Student: The site on PasA from Halopseudomonas formosensis includes a tryptophan at the very end of the chain. How does the starting nanobody meet it?

Target: MADELYTRTNQALAFARLALGEWQQAAAATEIGAATRVAYHREHTVFHLYRGLLWLIQEVAEGYRWTLTGTQSVEQLLRAEQIERFPGPELAELAQLMQRSDSWVAGILSAWQQLQAPPARAGAAAGALIVGGAATPSWGLAEADAALASLRAQVERYRQNLQEW

Starting nanobody: QVQLVESGGGLVQPGGSLRLSCVASGFTLSPGWLNWFRQAPGKEREFVAGVWNRLPFTYYADSVKGRFTVSRDDAKNTVYLQMNSLKPEDTGVYYCKRINRRSRNYLWGQGTQVTVSS

Co-folded model of the target and the binder:
Amino acid sequence: MADELYTRTNQALAFARLALGEWQQAAAATEIGAATRVAYHREHTVFHLYRGLLWLIQEVAEGYRWTLTGTQSVEQLLRAEQIERFPGPELAELAQLMQRSDSWVAGILSAWQQLQAPPARAGAAAGALIVGGAATPSWGLAEADAALASLRAQVERYRQNLQEW
Amino acid sequence: QVQLVESGGGLVQPGGSLRLSCVASGFTLSPGWLNWFRQAPGKEREFVAGVWNRLPFTYYADSVKGRFTVSRDDAKNTVYLQMNSLKPEDTGVYYCKRINRRSRNYLWGQGTQVTVSS
Repeated sequence: MADELYTRTNQALAFARLALGEWQQAAAATEIGAATRVAYHREHTVFHLYRGLLWLIQEVAEGYRWTLTGTQSVEQLLRAEQIERFPGPELAELAQLMQRSDSWVAGILSAWQQLQAPPARAGAAAGALIVGGAATPSWGLAEADAALASLRAQVERYRQNLQEW
Repeated sequence: QVQLVESGGGLVQPGGSLRLSCVASGFTLSPGWLNWFRQAPGKEREFVAGVWNRLPFTYYADSVKGRFTVSRDDAKNTVYLQMNSLKPEDTGVYYCKRINRRSRNYLWGQGTQVTVSS
């Protein structure tokens, strides 16, 4: 069980790194289809970052012998009720990061939620223009790279805590 | 012998303050997460606050945020819970709890009674 969770966390980090690398290459390309490849690799990067965070939570819970039940959602696992029921510094820290809109946790969760949302209504009327990235900050390569670095650092820190206690 | 011992409980009027202490003996609190829990009569123990010494990180239950402050003094091997603006709902036995993650053992203190009544 613990070795399986360790492996899944490492795999999510590795897949996120690979997807981010492909995203960087697609973003530098000028060929027809480059924009589609950018979107494809961005979605995979976000997916693996979210899964990495989910597996990190499960790995921490295993270290405490907590049985987290009935959830496949980072947001549900980190809500105040769950933190008070399963009080430990790692999940509490992640929950506080989730509440700060400028954190790497909030960024991953927001990007994940955008992938789950219905497409924007731009162009719904016949002939309507598609509004390119004007009004809201895009979660792009710089944000994803920083989030992956932060997630990797957090995985390392929390694994060191398990070894010390 | 390894133990946690709470002290500082007592009877106080609503709006008053108390400072609880949790002293560790037989082991060093650092490193570690140390939690305060409380138990009202007829109810289950509920989380109150926690502190973790490697990261100066504290976390509070919603019911005590802004009124309670947890702190530690590693030189005295002690964790404190400063309780301000006390309410009758804060009445209960207060326990400290420490987890040894290397051995996966949990350690509870014996508790100290806090009573808030007019």

Tutor: Binder W33, R101 and R102 gather around that residue, W165. Binder aromatics cover the target's P87-G88-P89 stretch, while R54 and R101 pair with target E164 and E90, respectively. All structures and binding effects here are computed estimates, untested by experiment.

Student: Call the best design so far the reference. Does R104->K in CDR3 undermine it?

Tutor: No, it is predicted to keep pace. Lysine rests against target R65 as arginine does. The close approach of like charges disappears, though the side chain remains positive.

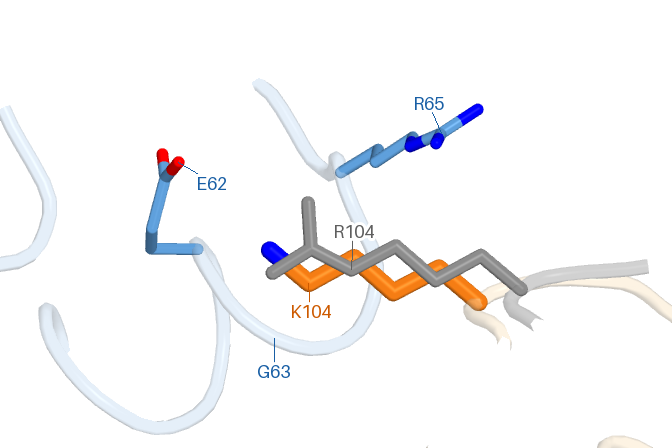
R104->K near target R65, with the old side chain gray, the new one orange and target residues blue. Dashes in these pictures mark polar contacts in a single prediction; a bond that most other predictions lack is treated as absent in the text.

Student: Is G32->R in CDR1 a gain, a loss or neutral for binding?

Tutor: Neutral, by prediction. Glycine only grazes target W165, and arginine lies against it without evident benefit.

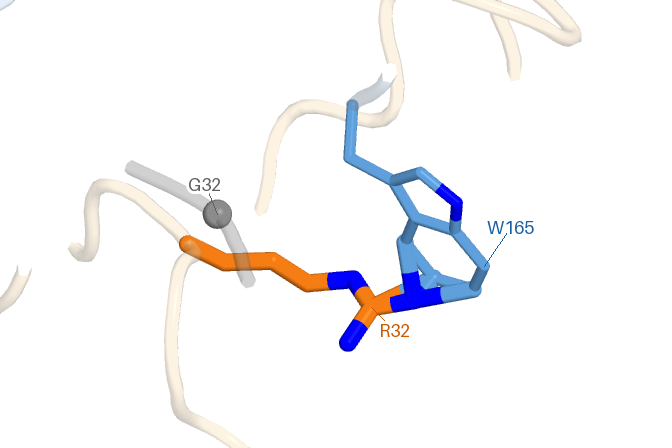
G32->R beside target W165.

Student: Which way does R102->M in CDR3 shift affinity?

Tutor: Neither way, as modeled. Arginine's hydrogen bond to the target's Q163 backbone gives way to packing. Both residues touch target W165 and bond to it backbone to backbone, which may explain the tolerance.

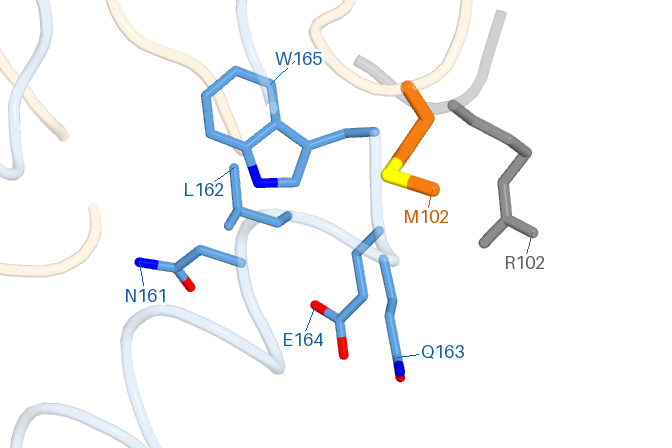
R102->M beside target Q163 and W165.

Student: Does W33->R in CDR1 undermine what the reference does well?

Tutor: No, it is predicted to build on it, and becomes the reference. Tryptophan lies against target G88, P89 and W165. Arginine keeps P89, packs against and hydrogen-bonds to Y64, and forms a salt bridge with E90. Its long stem and charged tip plausibly suit this mix of rings and acid. Binder Y59 also shifts from target I83 and Q96 toward P87 through P89.

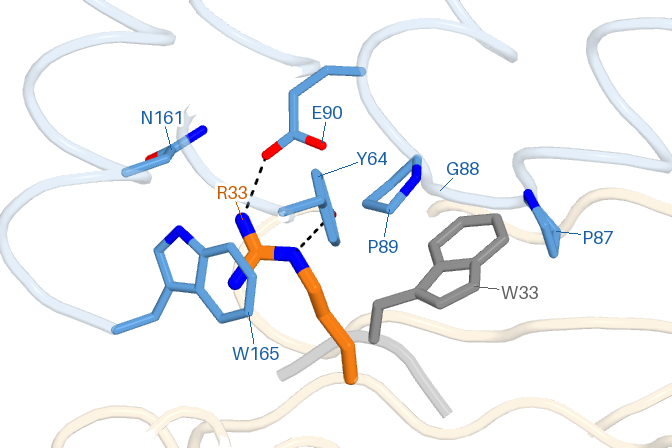
W33->R among target Y64, P89, E90 and W165.

Student: How would you label R33->L?

Tutor: Neutral for predicted binding, so arginine stays. Leucine still touches target Y64 and P89 but cannot make the polar bonds. Binder R101 picks up Y64 and the E90 salt bridge, possibly compensating.

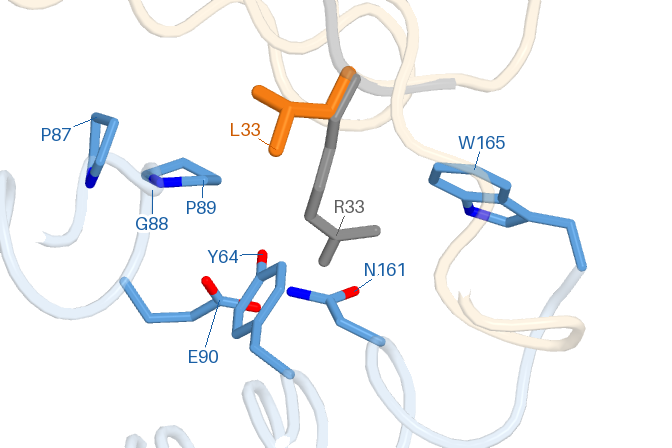
R33->L among target Y64, P89 and E90.

Student: Where does Y59->N in CDR2 send affinity?

Tutor: Downward; predicted affinity drops steeply. Tyrosine spreads across target P87, G88, P89 and A92, a surface that small, polar asparagine probably cannot cover. The variant has no reliable modeled placement, so its contacts are unknown.

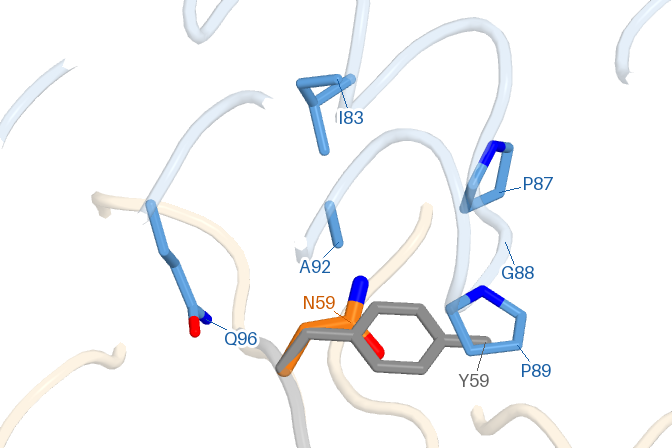
Y59->N laid onto the earlier design's pose, near target P87, G88, P89 and A92.

Student: Does L55->S in CDR2 weaken the reference?

Tutor: No, it is expected to hold level. Leucine merely brushes target R157, so there seems little to lose. Serine makes no lasting contact, and binder W52 meets R157 instead.

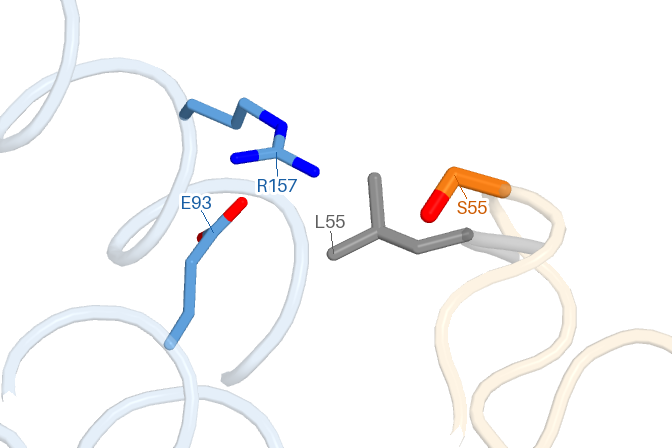
L55->S near target E93 and R157.

Student: Gain, loss or neutral for I99->H in CDR3?

Tutor: Neutral, as computed. Either side chain leans on target Y64. Added contacts elsewhere, with target R157, Y158 and N161, bring no clear advantage.

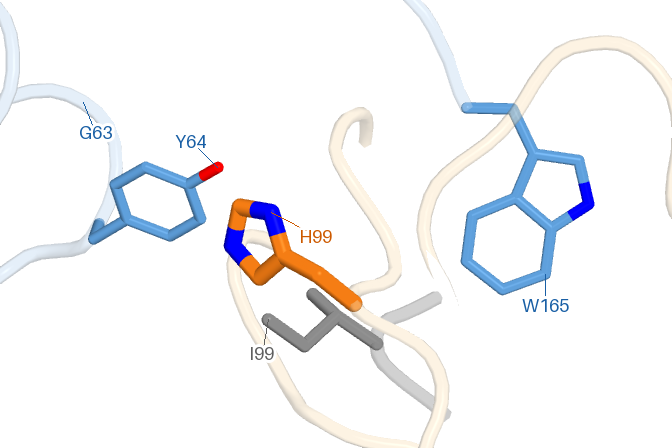
I99->H beside target Y64.

Student: In which direction does R101->I in CDR3 move affinity?

Tutor: Upward; predicted affinity rises, and this becomes the reference. By now arginine lies against target E164 and W165, hydrogen-bonding to the E164 backbone. Isoleucine settles on target G63 and Y64 instead. With binder R33 already pairing with E90, a compact nonpolar side chain may fit better here.

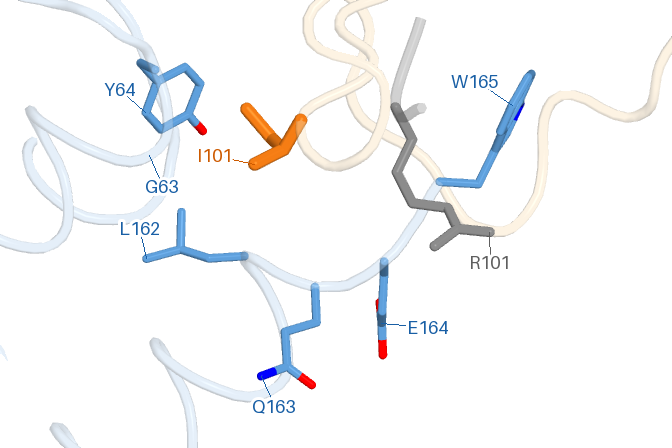
R101->I among target G63, Y64, E164 and W165.

Student: Does L55->Y undercut this new reference?

Tutor: No, it keeps pace in the predictions. Despite its larger ring, tyrosine only skims target R157, just like leucine.

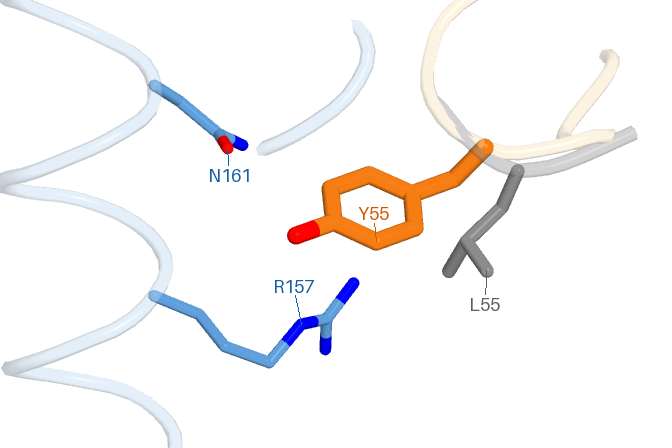
L55->Y near target R157 and N161.

Student: What label does R33->Y earn?

Tutor: A large predicted loss. Tyrosine retains the hydrogen bond to target Y64 and the packing against Y64 and P89, and adds W165. However, the E90 salt bridge and a hydrogen bond to the target's N161 backbone vanish. An uncharged ring apparently cannot replace them, though surrounding contacts also rearrange.

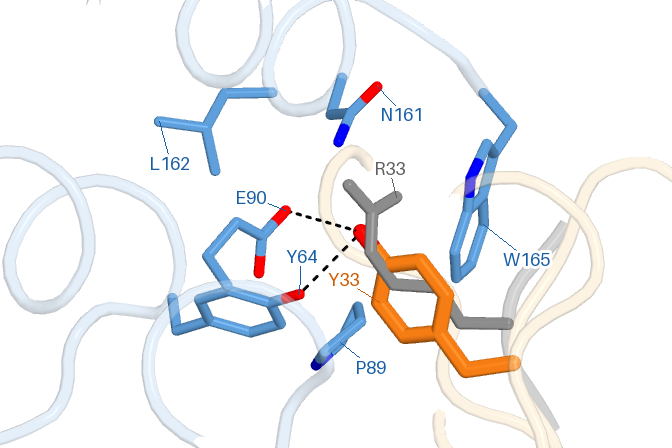
R33->Y among target Y64, E90, N161 and W165.

Student: Does L55->I push affinity up or down?

Tutor: Neither; expected affinity is about the same. Isoleucine adds a glancing touch on target E93 to the one on R157, and binder T58 regains a backbone hydrogen bond to target Q96, without apparent reward.

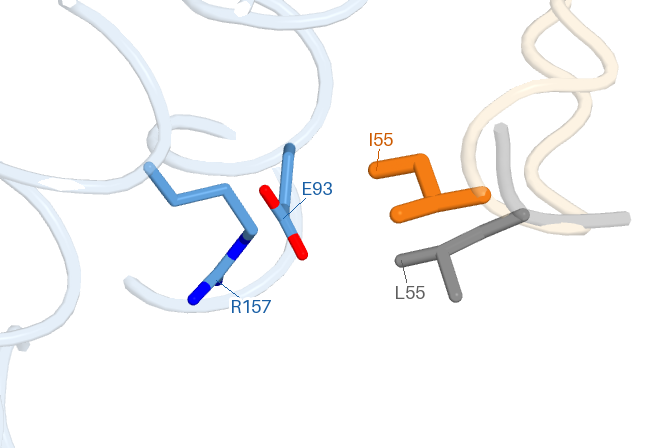
L55->I near target E93 and R157.

Student: Does R104->Y compromise the reference?

Tutor: No, predicted binding holds steady. Tyrosine keeps the contact with target R65 while removing the positive charge, suggesting that repulsion there costs little.

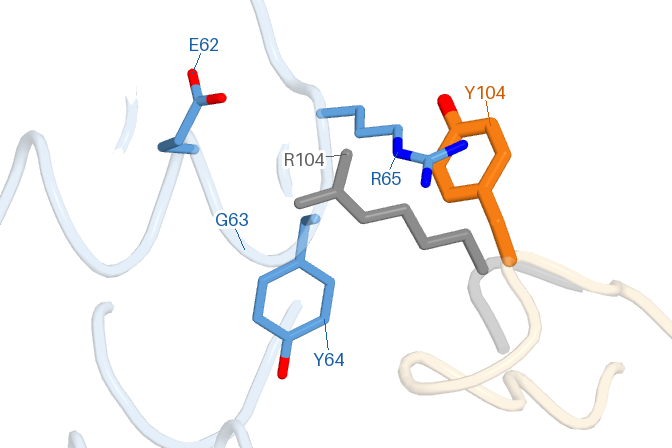
R104->Y beside target R65.

Student: How would you classify R33->W, restoring the starting residue?

Tutor: As a large loss in computed binding. Tryptophan hydrogen-bonds to target Y64 and covers Y64, G88 and P89, while binder Y59 slides back toward target I83 and Q96. Like tyrosine, it gives up the bonds to E90 and the N161 backbone, a likely cause.

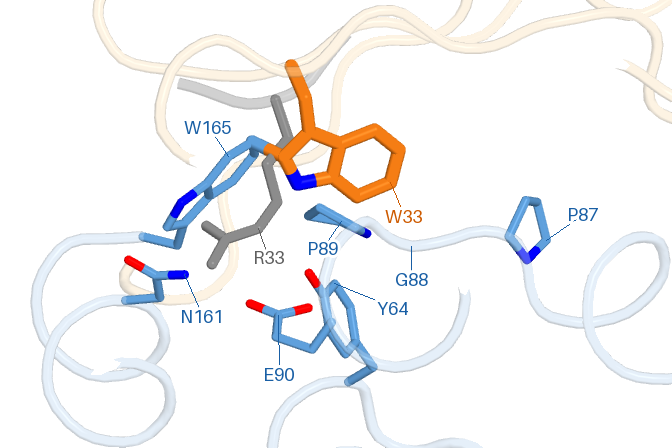
R33->W among target Y64, G88, P89 and E90.

Student: Which way does affinity go with R54->H in CDR2?

Tutor: Upward, by prediction, making this the reference. Arginine's salt bridge with target E164 is traded for histidine packing against P89, N161 and W165. Binder P31 also reaches W165, and R33 bonds to its backbone. A compact ring may nest better here, although the accompanying shifts could contribute.

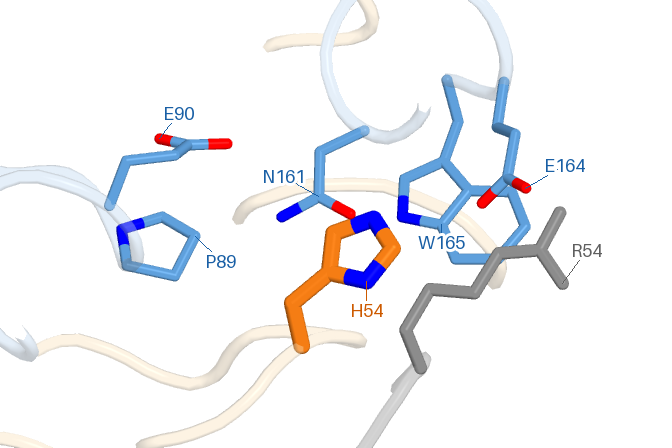
R54->H among target P89, N161, E164 and W165.

Student: Does R33->L undermine the reference as it now stands?

Tutor: Yes, severely, according to the predictions. Leucine keeps only target P89, losing Y64, E90 and the backbone bonds to N161 and W165, and the binder shifts position. Earlier, binder R101 could take over E90, but I101 cannot. That may explain the different outcomes, though position 54 also differs now.

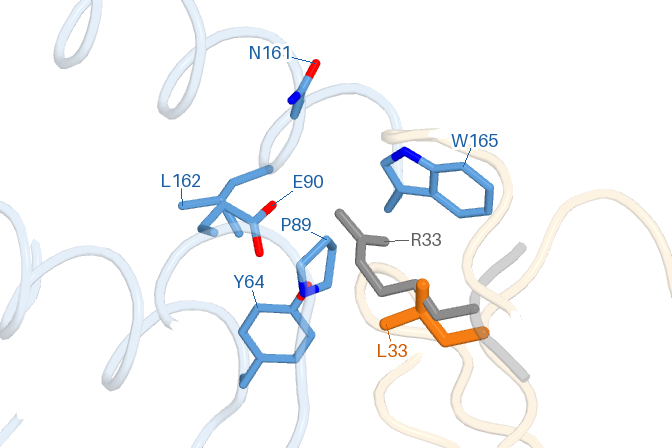
R33->L among target Y64, P89, E90, N161 and W165.

Student: Which design comes out best overall?

Tutor: W33->R/R54->H/R101->I, predicted to bind far better than the start, with a confidently modeled interface.

Final nanobody: QVQLVESGGGLVQPGGSLRLSCVASGFTLSPGRLNWFRQAPGKEREFVAGVWNHLPFTYYADSVKGRFTVSRDDAKNTVYLQMNSLKPEDTGVYYCKRINIRSRNYLWGQGTQVTVSS

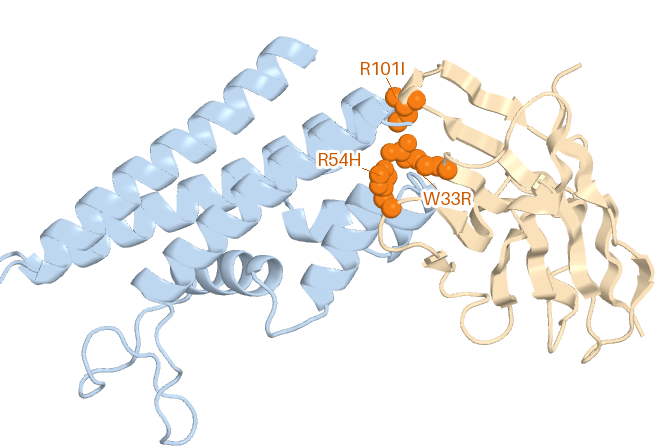
The final complex, with the target pale blue, the binder pale orange and the W33->R/R54->H/R101->I side chains as orange spheres.

Student: So what does this target want from a binder?

Tutor: The predictions favor arginine at binder position 33, reaching target Y64, E90 and the backbone near the chain's end. Alongside it, they favor nonpolar isoleucine at 101 against Y64, and a compact histidine ring at 54 among P89, N161 and W165. Tyrosine's broad surface at 59 looks worth keeping, though asparagine is the only comparison.

Binder positions 32, 55, 99, 102 and 104 tolerate the changes tried, and added contacts alone do not ensure a predicted gain. The models argue against a small polar residue at 59, and against an aromatic or leucine at 33 when that leaves target E90 without a positive partner.